# Mutating a minibinder against a phage tail assembly chaperone-like protein

The target is the phage tail assembly chaperone-like domain-containing protein of Ketogulonicigenium vulgare.

Target sequence: MTVVNIEIRDAAGTVLNRIAVEESDAPQFVPEGGSFAVLGAASAAMDGLRAERDRRLAASDRYVLPDYPQSDEARVAWLAYRQALRDLPEATADPAQLVWPAGPG

Starting binder sequence: SEEEEFKKVAKKFILKLQEIAKKYGLTMNTELLPYKDEDGEPEYRLIIEMFDEDGNEILYLKYKGGKDDMEKEFEELLNDEEFYDRFRRR

A model of the two together, with the target as the first chain:
């Protein structure tokens, strides 16, 4: 089984989705008139972990901006959450058994 | 097979959410991969995230093969006005 990271575009070239999926399944997700591109072959478990970790970091970026309106306690919780995310690749022996940190909030 | 049925439903769901993303200017990240459960048995997982134009996460879903009624939850989401309210009035 070969796992790939692909990027799905519509007919206008707009990126709609990025998918970690088995290579043989990749064409099934292309919308009418669209296309996909293989961004890279993946070590399925660890590359998937890093991609998902990066997605969760990006989803939480606003909560660590210096002027985001929130309590000091909430800010500390978001920083700790993000640190736990950054540590996952080194802390995870078996990516298939991974437990994701819970977000504040 | 159970695995093929899970992927068939996941494909339908992903394609539908991609249509919504196109209509409202959203983007997605998705994972559809086999994992091993606590007993070492194969289990497909579907993870979907959606983001608005500003990068705010508006949807996070996770489904596991054999443990979730994914098709029922999919239909409930698509009929849920609160889901659409997250991005429709931008």

All structures and outcomes here are computed predictions, not measurements, and real binding may differ.

## 1. Gln18Val/Met28Pro/Lys36Asn

In the starting binder, the first template, Gln18 hydrogen-bonds to target Asn17 and the Phe29 backbone. Met28 pairs its backbone with target Leu16 and Arg18, and Lys36 grazes target Gln97. Predicted affinity decreases. Val18 makes neither hydrogen bond, and Pro28 loses the one to target Leu16. Proline has no backbone NH, so it probably suits this strand pairing poorly.

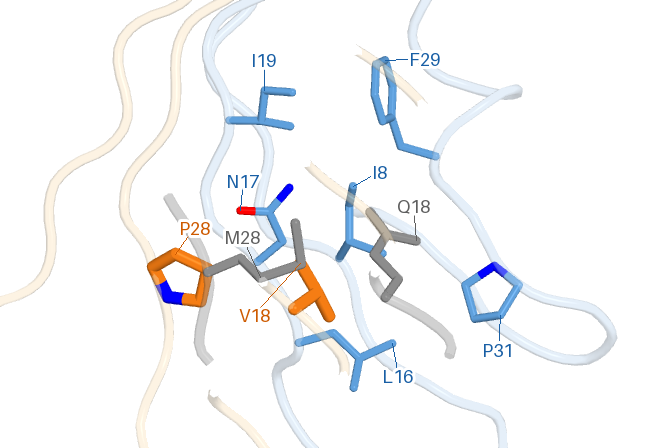
Gln18Val and Met28Pro near target Leu16, Asn17 and Phe29, with old side chains gray, new ones orange and target residues blue. Throughout, dashed lines are the polar contacts of just the one model drawn; the text goes by what most predictions agree on, which may be fewer bonds.

## 2. Leu15Ser/Gln18Thr/Glu38Ser

Leu15 rests against target Phe29, Gln18 links target Asn17 and Phe29, and Glu38 has no lasting contact. This candidate is predicted to bind far more weakly. Thr18 still bonds to target Asn17, but neither it nor Ser15 reaches Phe29, suggesting that both are too short.

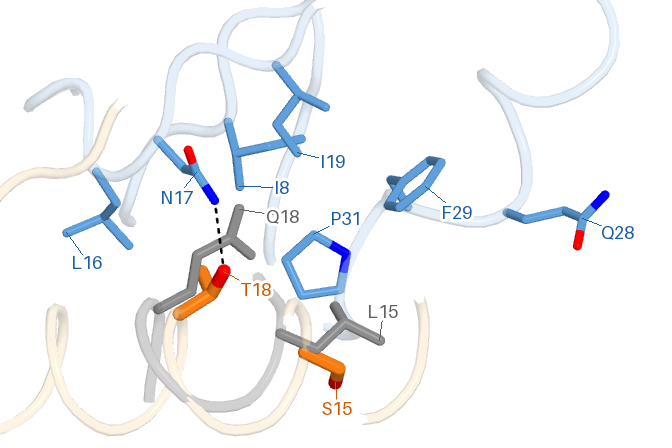
Gln18Thr and Leu15Ser with target Ile8, Leu16, Asn17 and Phe29.

## 3. Glu31Asp/Pro34Ala/Glu57Tyr

Glu31 touches target Ala20, Pro34 touches target Met1 and Glu22, and Glu57 lies in a loop without a target partner. Predicted affinity is about unchanged, and the template stays. In a shifted pose, Ala34 loses its contacts, Asp31 forms a salt bridge with target Arg50, and Tyr57 meets target Leu57 and Arg86. Gains and losses may cancel.

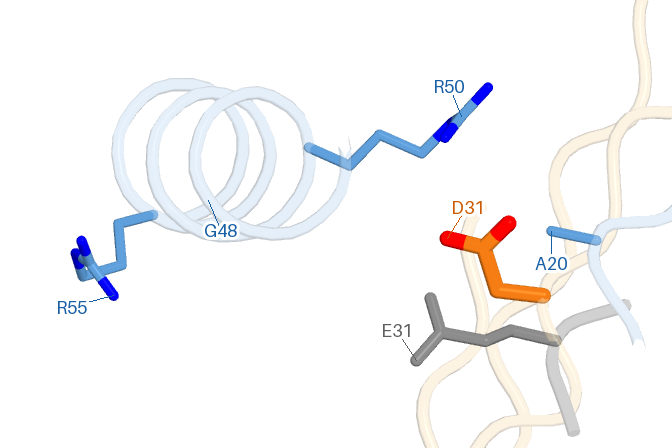
Glu31Asp with target Ala20 and Arg50.

## 4. Glu31Val/Lys36Glu/Tyr60Phe

Glu31 lies against target Ala20, while Lys36 and Tyr60 only brush target Gln97 and Arg56, respectively. The modelled interface holds level, so the template is kept. Val31 retains the contact, Glu36 has none, and Phe60 leans on target Arg55. These positions appear peripheral.

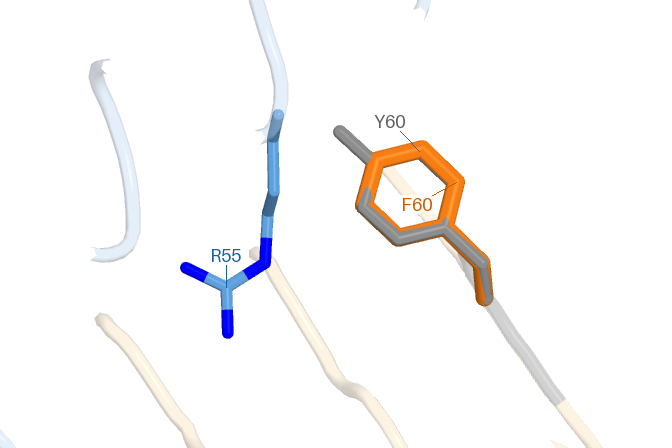
Tyr60Phe beside target Arg55, with the old binder overlaid on the new pose.

## 5. Leu15Gly/Leu32Phe/Glu38Leu

Leu15 and Leu32 both touch target Phe29, Leu32 also pairs with the backbone of target Ala20, and Glu38 is unengaged. The mutations are predicted to diminish binding. Phe32 keeps its contacts and adds target Val21, but Gly15 loses target Phe29. Glycine probably gives up hydrophobic packing and may loosen the helix.

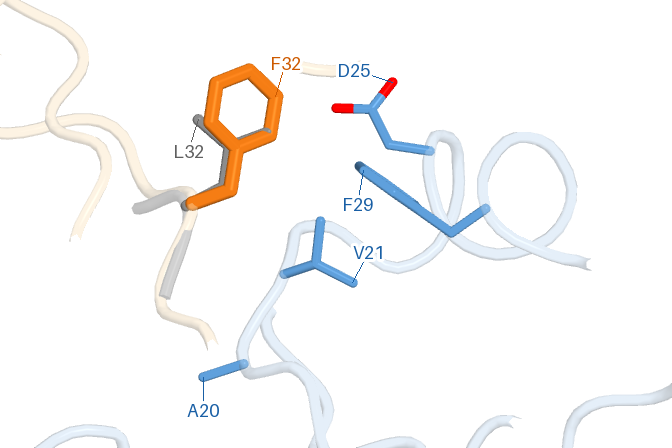
Leu32Phe among target Ala20, Val21 and Phe29.

## 6. Gln18Lys/Glu38Leu/Glu49Gly

Gln18 bonds to target Asn17 and Phe29, Glu38 has no partner, and Glu49 sits near the like-charged target Glu52. Predicted affinity decreases sharply. The binder cannot be placed reliably, so its new contacts are unknown. One possible cause is that lysine, unlike glutamine, cannot accept a side-chain hydrogen bond.

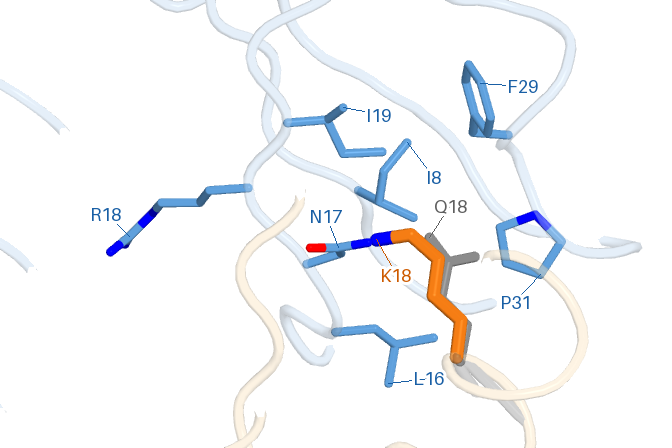
Gln18Lys overlaid on the template's pose, near target Asn17 and Phe29.

## 7. Leu15Phe/Met28Lys/Leu33Met

Leu15 touches target Phe29, Met28 pairs with the target strand, and Leu33 nestles among target Val3, Ala20 and Val21. The modelled interface deteriorates greatly. Phe15 spreads across target Gln28 to Pro31, Met33 turns toward target Ser43 and Ala44, and Lys28 loses the bond to target Leu16. Binder Gln18 also loses its bond to target Phe29, so the new side chains may push the binder out of position.

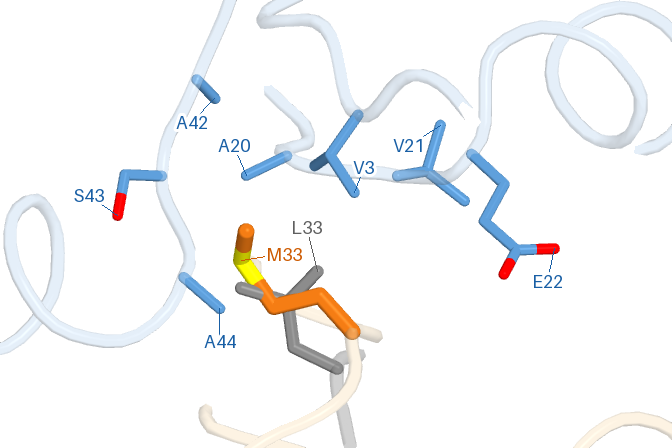
Leu33Met with target Val3, Ala20, Val21, Ser43 and Ala44.

## 8. Lys22Arg/Met28Phe/Asn56Leu

Lys22 forms a salt bridge with target Asp10, Met28 pairs with target Leu16 and Arg18, and Asn56 hydrogen-bonds to target Arg62. The candidate is predicted to bind more weakly. Arg22 lies against target Asp10 and Leu16 without a salt bridge, Phe28 loses the backbone bond to target Leu16, and Leu56 disengages. Any of these losses could contribute.

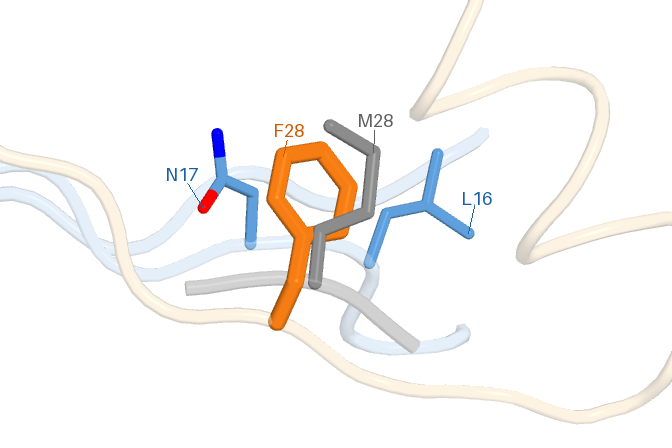
Met28Phe beside target Leu16 and Asn17.

## 9. Lys11Ile/Glu49Lys/Tyr60Arg

Lys11 lies against target Gln28 and Phe29, Glu49 is near target Glu52, and Tyr60 skims target Arg56. Predicted affinity increases, and this candidate becomes the template. Ile11 keeps the same partners, while Lys49 and Arg60 have no steady ones. As the pose shifts, the backbone of binder Asn29 gains a hydrogen bond to target Asn17. More hydrophobic packing and relief of charge repulsion are both plausible causes, though neither is isolated.

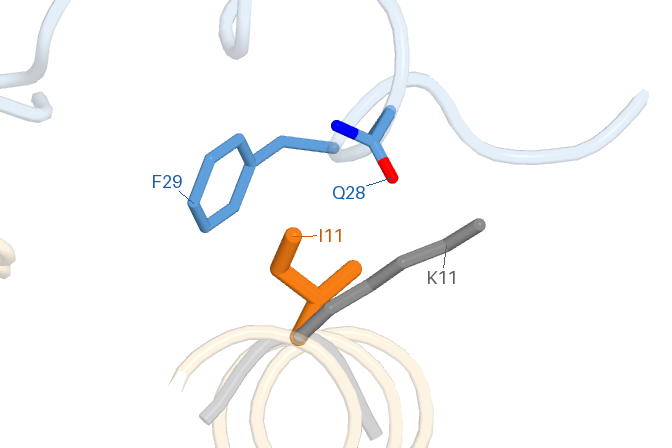
Lys11Ile with target Gln28 and Phe29.

## 10. Leu32Asn/Tyr35Pro/Tyr44Met

Leu32 pairs with target Ala20, Tyr35 has no lasting contact, and Tyr44 hydrogen-bonds to target Glu22. Together the mutations are predicted to diminish binding severely. Asn32 bonds to target Ala20 through its side chain instead, binder Thr30 loses its pairing with that residue, and Met44 disengages. Pro35 may distort the strand, compounding these losses.

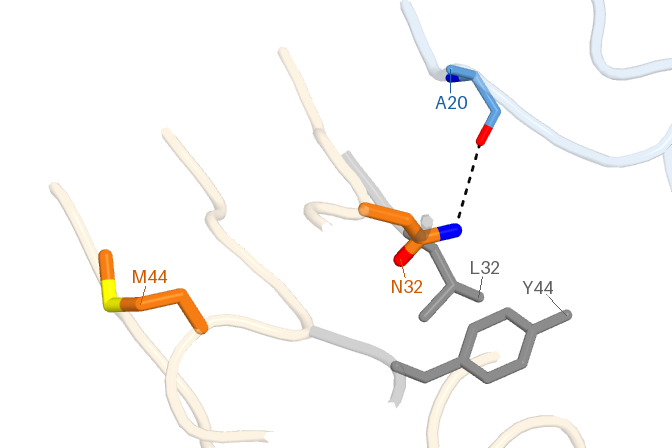
Leu32Asn and Tyr44Met with target Ala20, the old binder overlaid on the new pose.

## 11. Ile14Val/Lys22Arg/Arg90Gln

Ile14 touches target Phe29, Lys22 pairs its charge with target Asp10, and Arg90 has no target partner. The modelled interface improves, and all three mutations enter the template. Val14 still reaches target Phe29, Arg22 trades the salt bridge for packing that spans target Asp10 and Leu16, and Gln90 stays free. That packing may help, but Arg22 also appears in candidate 8, and the contacts do not settle the cause.

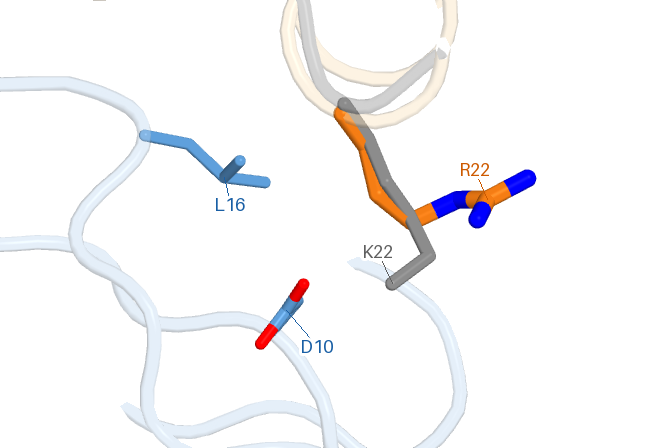
Lys22Arg with target Asp10 and Leu16.

## 12. Ala21Gln/Arg22Ile/Met28Val

Ala21 grazes target Leu16, Arg22 covers target Asp10 and Leu16, and Met28 pairs with the target strand. Much weaker binding is predicted. Gln21 gains a hydrogen bond to the backbone of target Leu16, but Val28 loses its own, Ile22 leaves target Asp10, and binder Asn29 releases target Asn17. This end of the strand pairing seems to fray.

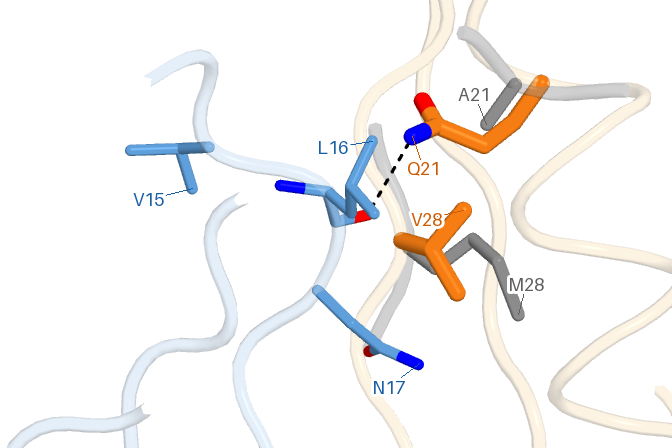
Met28Val and Ala21Gln near target Leu16 and Asn17, with the old binder overlaid on the new pose.

## 13. Ile11Gln/Ala21Ser/Arg22Gln

Ile11 covers target Gln28 and Phe29, Ala21 brushes target Leu16, and Arg22 touches target Asp10 and Leu16. Predicted affinity decreases. Gln11 bonds to the backbone of target Gln28 but leaves Phe29, Ser21 makes no steady contact, and Gln22 keeps both partners. Lost hydrophobic contact with the ring is a likely contributor.

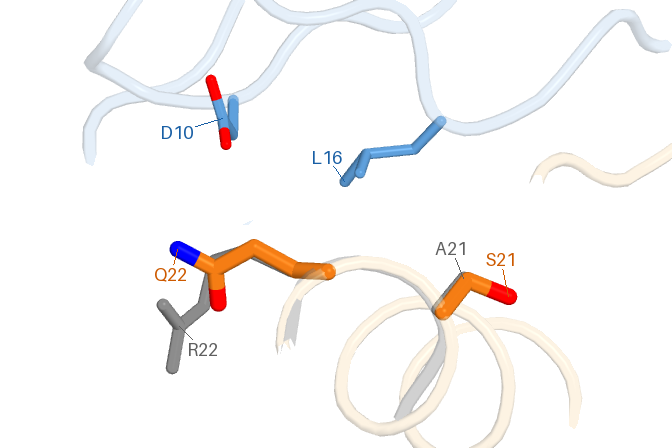
Arg22Gln and Ala21Ser with target Asp10 and Leu16.

## 14. Lys7Tyr/Ile11Val/Met28Ile

Lys7 forms salt bridges with target Glu22 and Asp25, Ile11 touches target Gln28 and Phe29, and Met28 pairs with the target strand. The modelled interface deteriorates. Val11 and Ile28 preserve their contacts, whereas Tyr7 merely rests on target Asp25. The missing charge may be responsible, although binder Asn29 also loses its hydrogen bond.

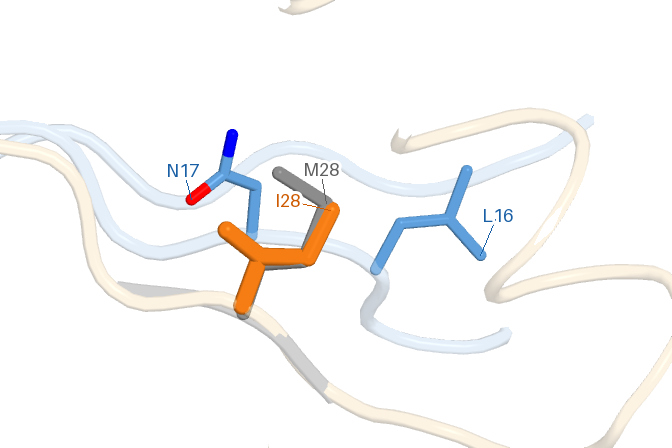
Met28Ile beside target Leu16 and Asn17, with the old binder overlaid on the new pose.

## 15. Leu15Tyr/Gln18Ile/Thr30Ala

Leu15 and Gln18 contact target Phe29, and Gln18 and Thr30 hydrogen-bond to target Asn17. Thr30 also pairs with the target strand and touches its Ile19. This candidate is predicted to bind far more weakly. No reliable placement emerges, so contacts cannot explain it, but removing both polar side chains facing target Asn17 is a plausible cause.

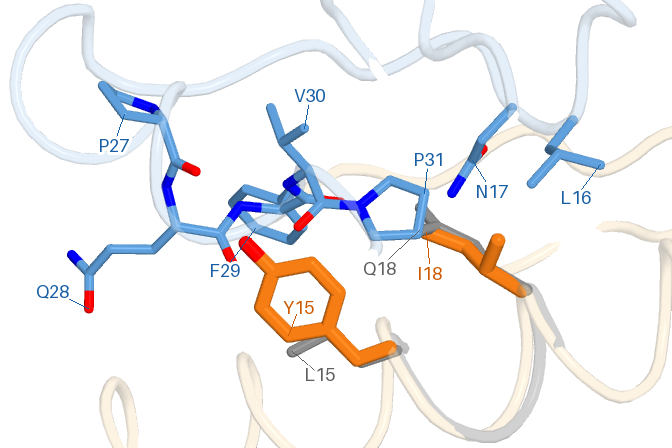
Leu15Tyr and Gln18Ile overlaid on the template's pose, near target Asn17 and Phe29.

## 16. Ile11Phe/Arg22Ala/Leu33Asn

Ile11 meets target Gln28 and Phe29, Arg22 meets target Asp10 and Leu16, and Leu33 sits among target Val3, Ala20 and Val21. The mutations are predicted to diminish binding. Phe11 adds target Asp25, but Ala22 loses target Asp10, and Asn33 hardly reaches its neighbours. A polar amide probably suits that hydrophobic patch poorly.

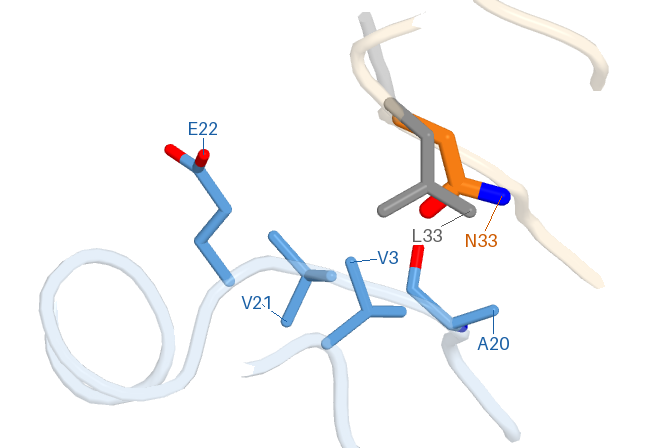
Leu33Asn with target Val3, Ala20 and Val21.

## The best design and what the predictions favor

Candidate 11 is the best overall. It carries Lys11Ile/Ile14Val/Lys22Arg/Glu49Lys/Tyr60Arg/Arg90Gln and is predicted to bind more tightly than the start, with a confidently modelled interface.

Final sequence: SEEEEFKKVAIKFVLKLQEIARKYGLTMNTELLPYKDEDGEPEYRLIIKMFDEDGNEILRLKYKGGKDDMEKEFEELLNDEEFYDRFRRQ

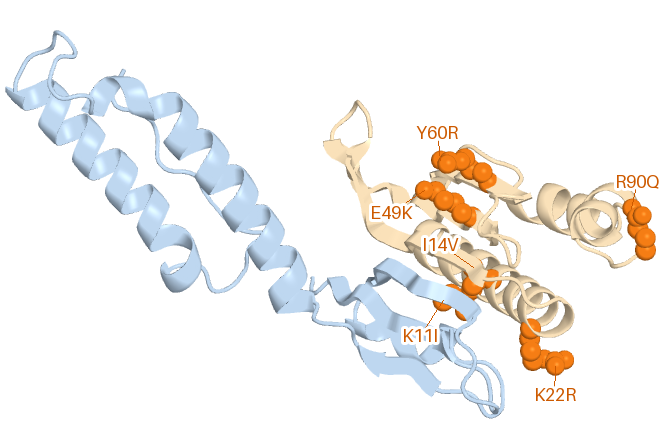
The final complex, with the target pale blue, the binder pale orange and mutated side chains as orange spheres.

The predictions favor a binder strand whose Met28, Thr30 and Leu32 pair with the backbone of target Leu16, Arg18 and Ala20, followed by a hydrophobic Leu33 against target Val3 and Val21. On the binder helix, they favor aliphatic residues at 11, 14 and 15 around target Phe29, and the Gln18 amide bridging target Asn17 and the Phe29 backbone. At the edges, positive Lys7 and hydrogen-bonding Tyr44 suit the target's acidic Glu22 and Asp25 patch, while a long Arg22 spans target Asp10 and Leu16.

Because the mutations come in groups, individual roles remain inferences. Binder positions 31 and 60 appear tolerant, and an acid at 49 may be best avoided. The predictions argue against replacing Leu15, Gln18 or Met28, introducing proline at 28 or 35, or putting polar side chains at 32 and 33.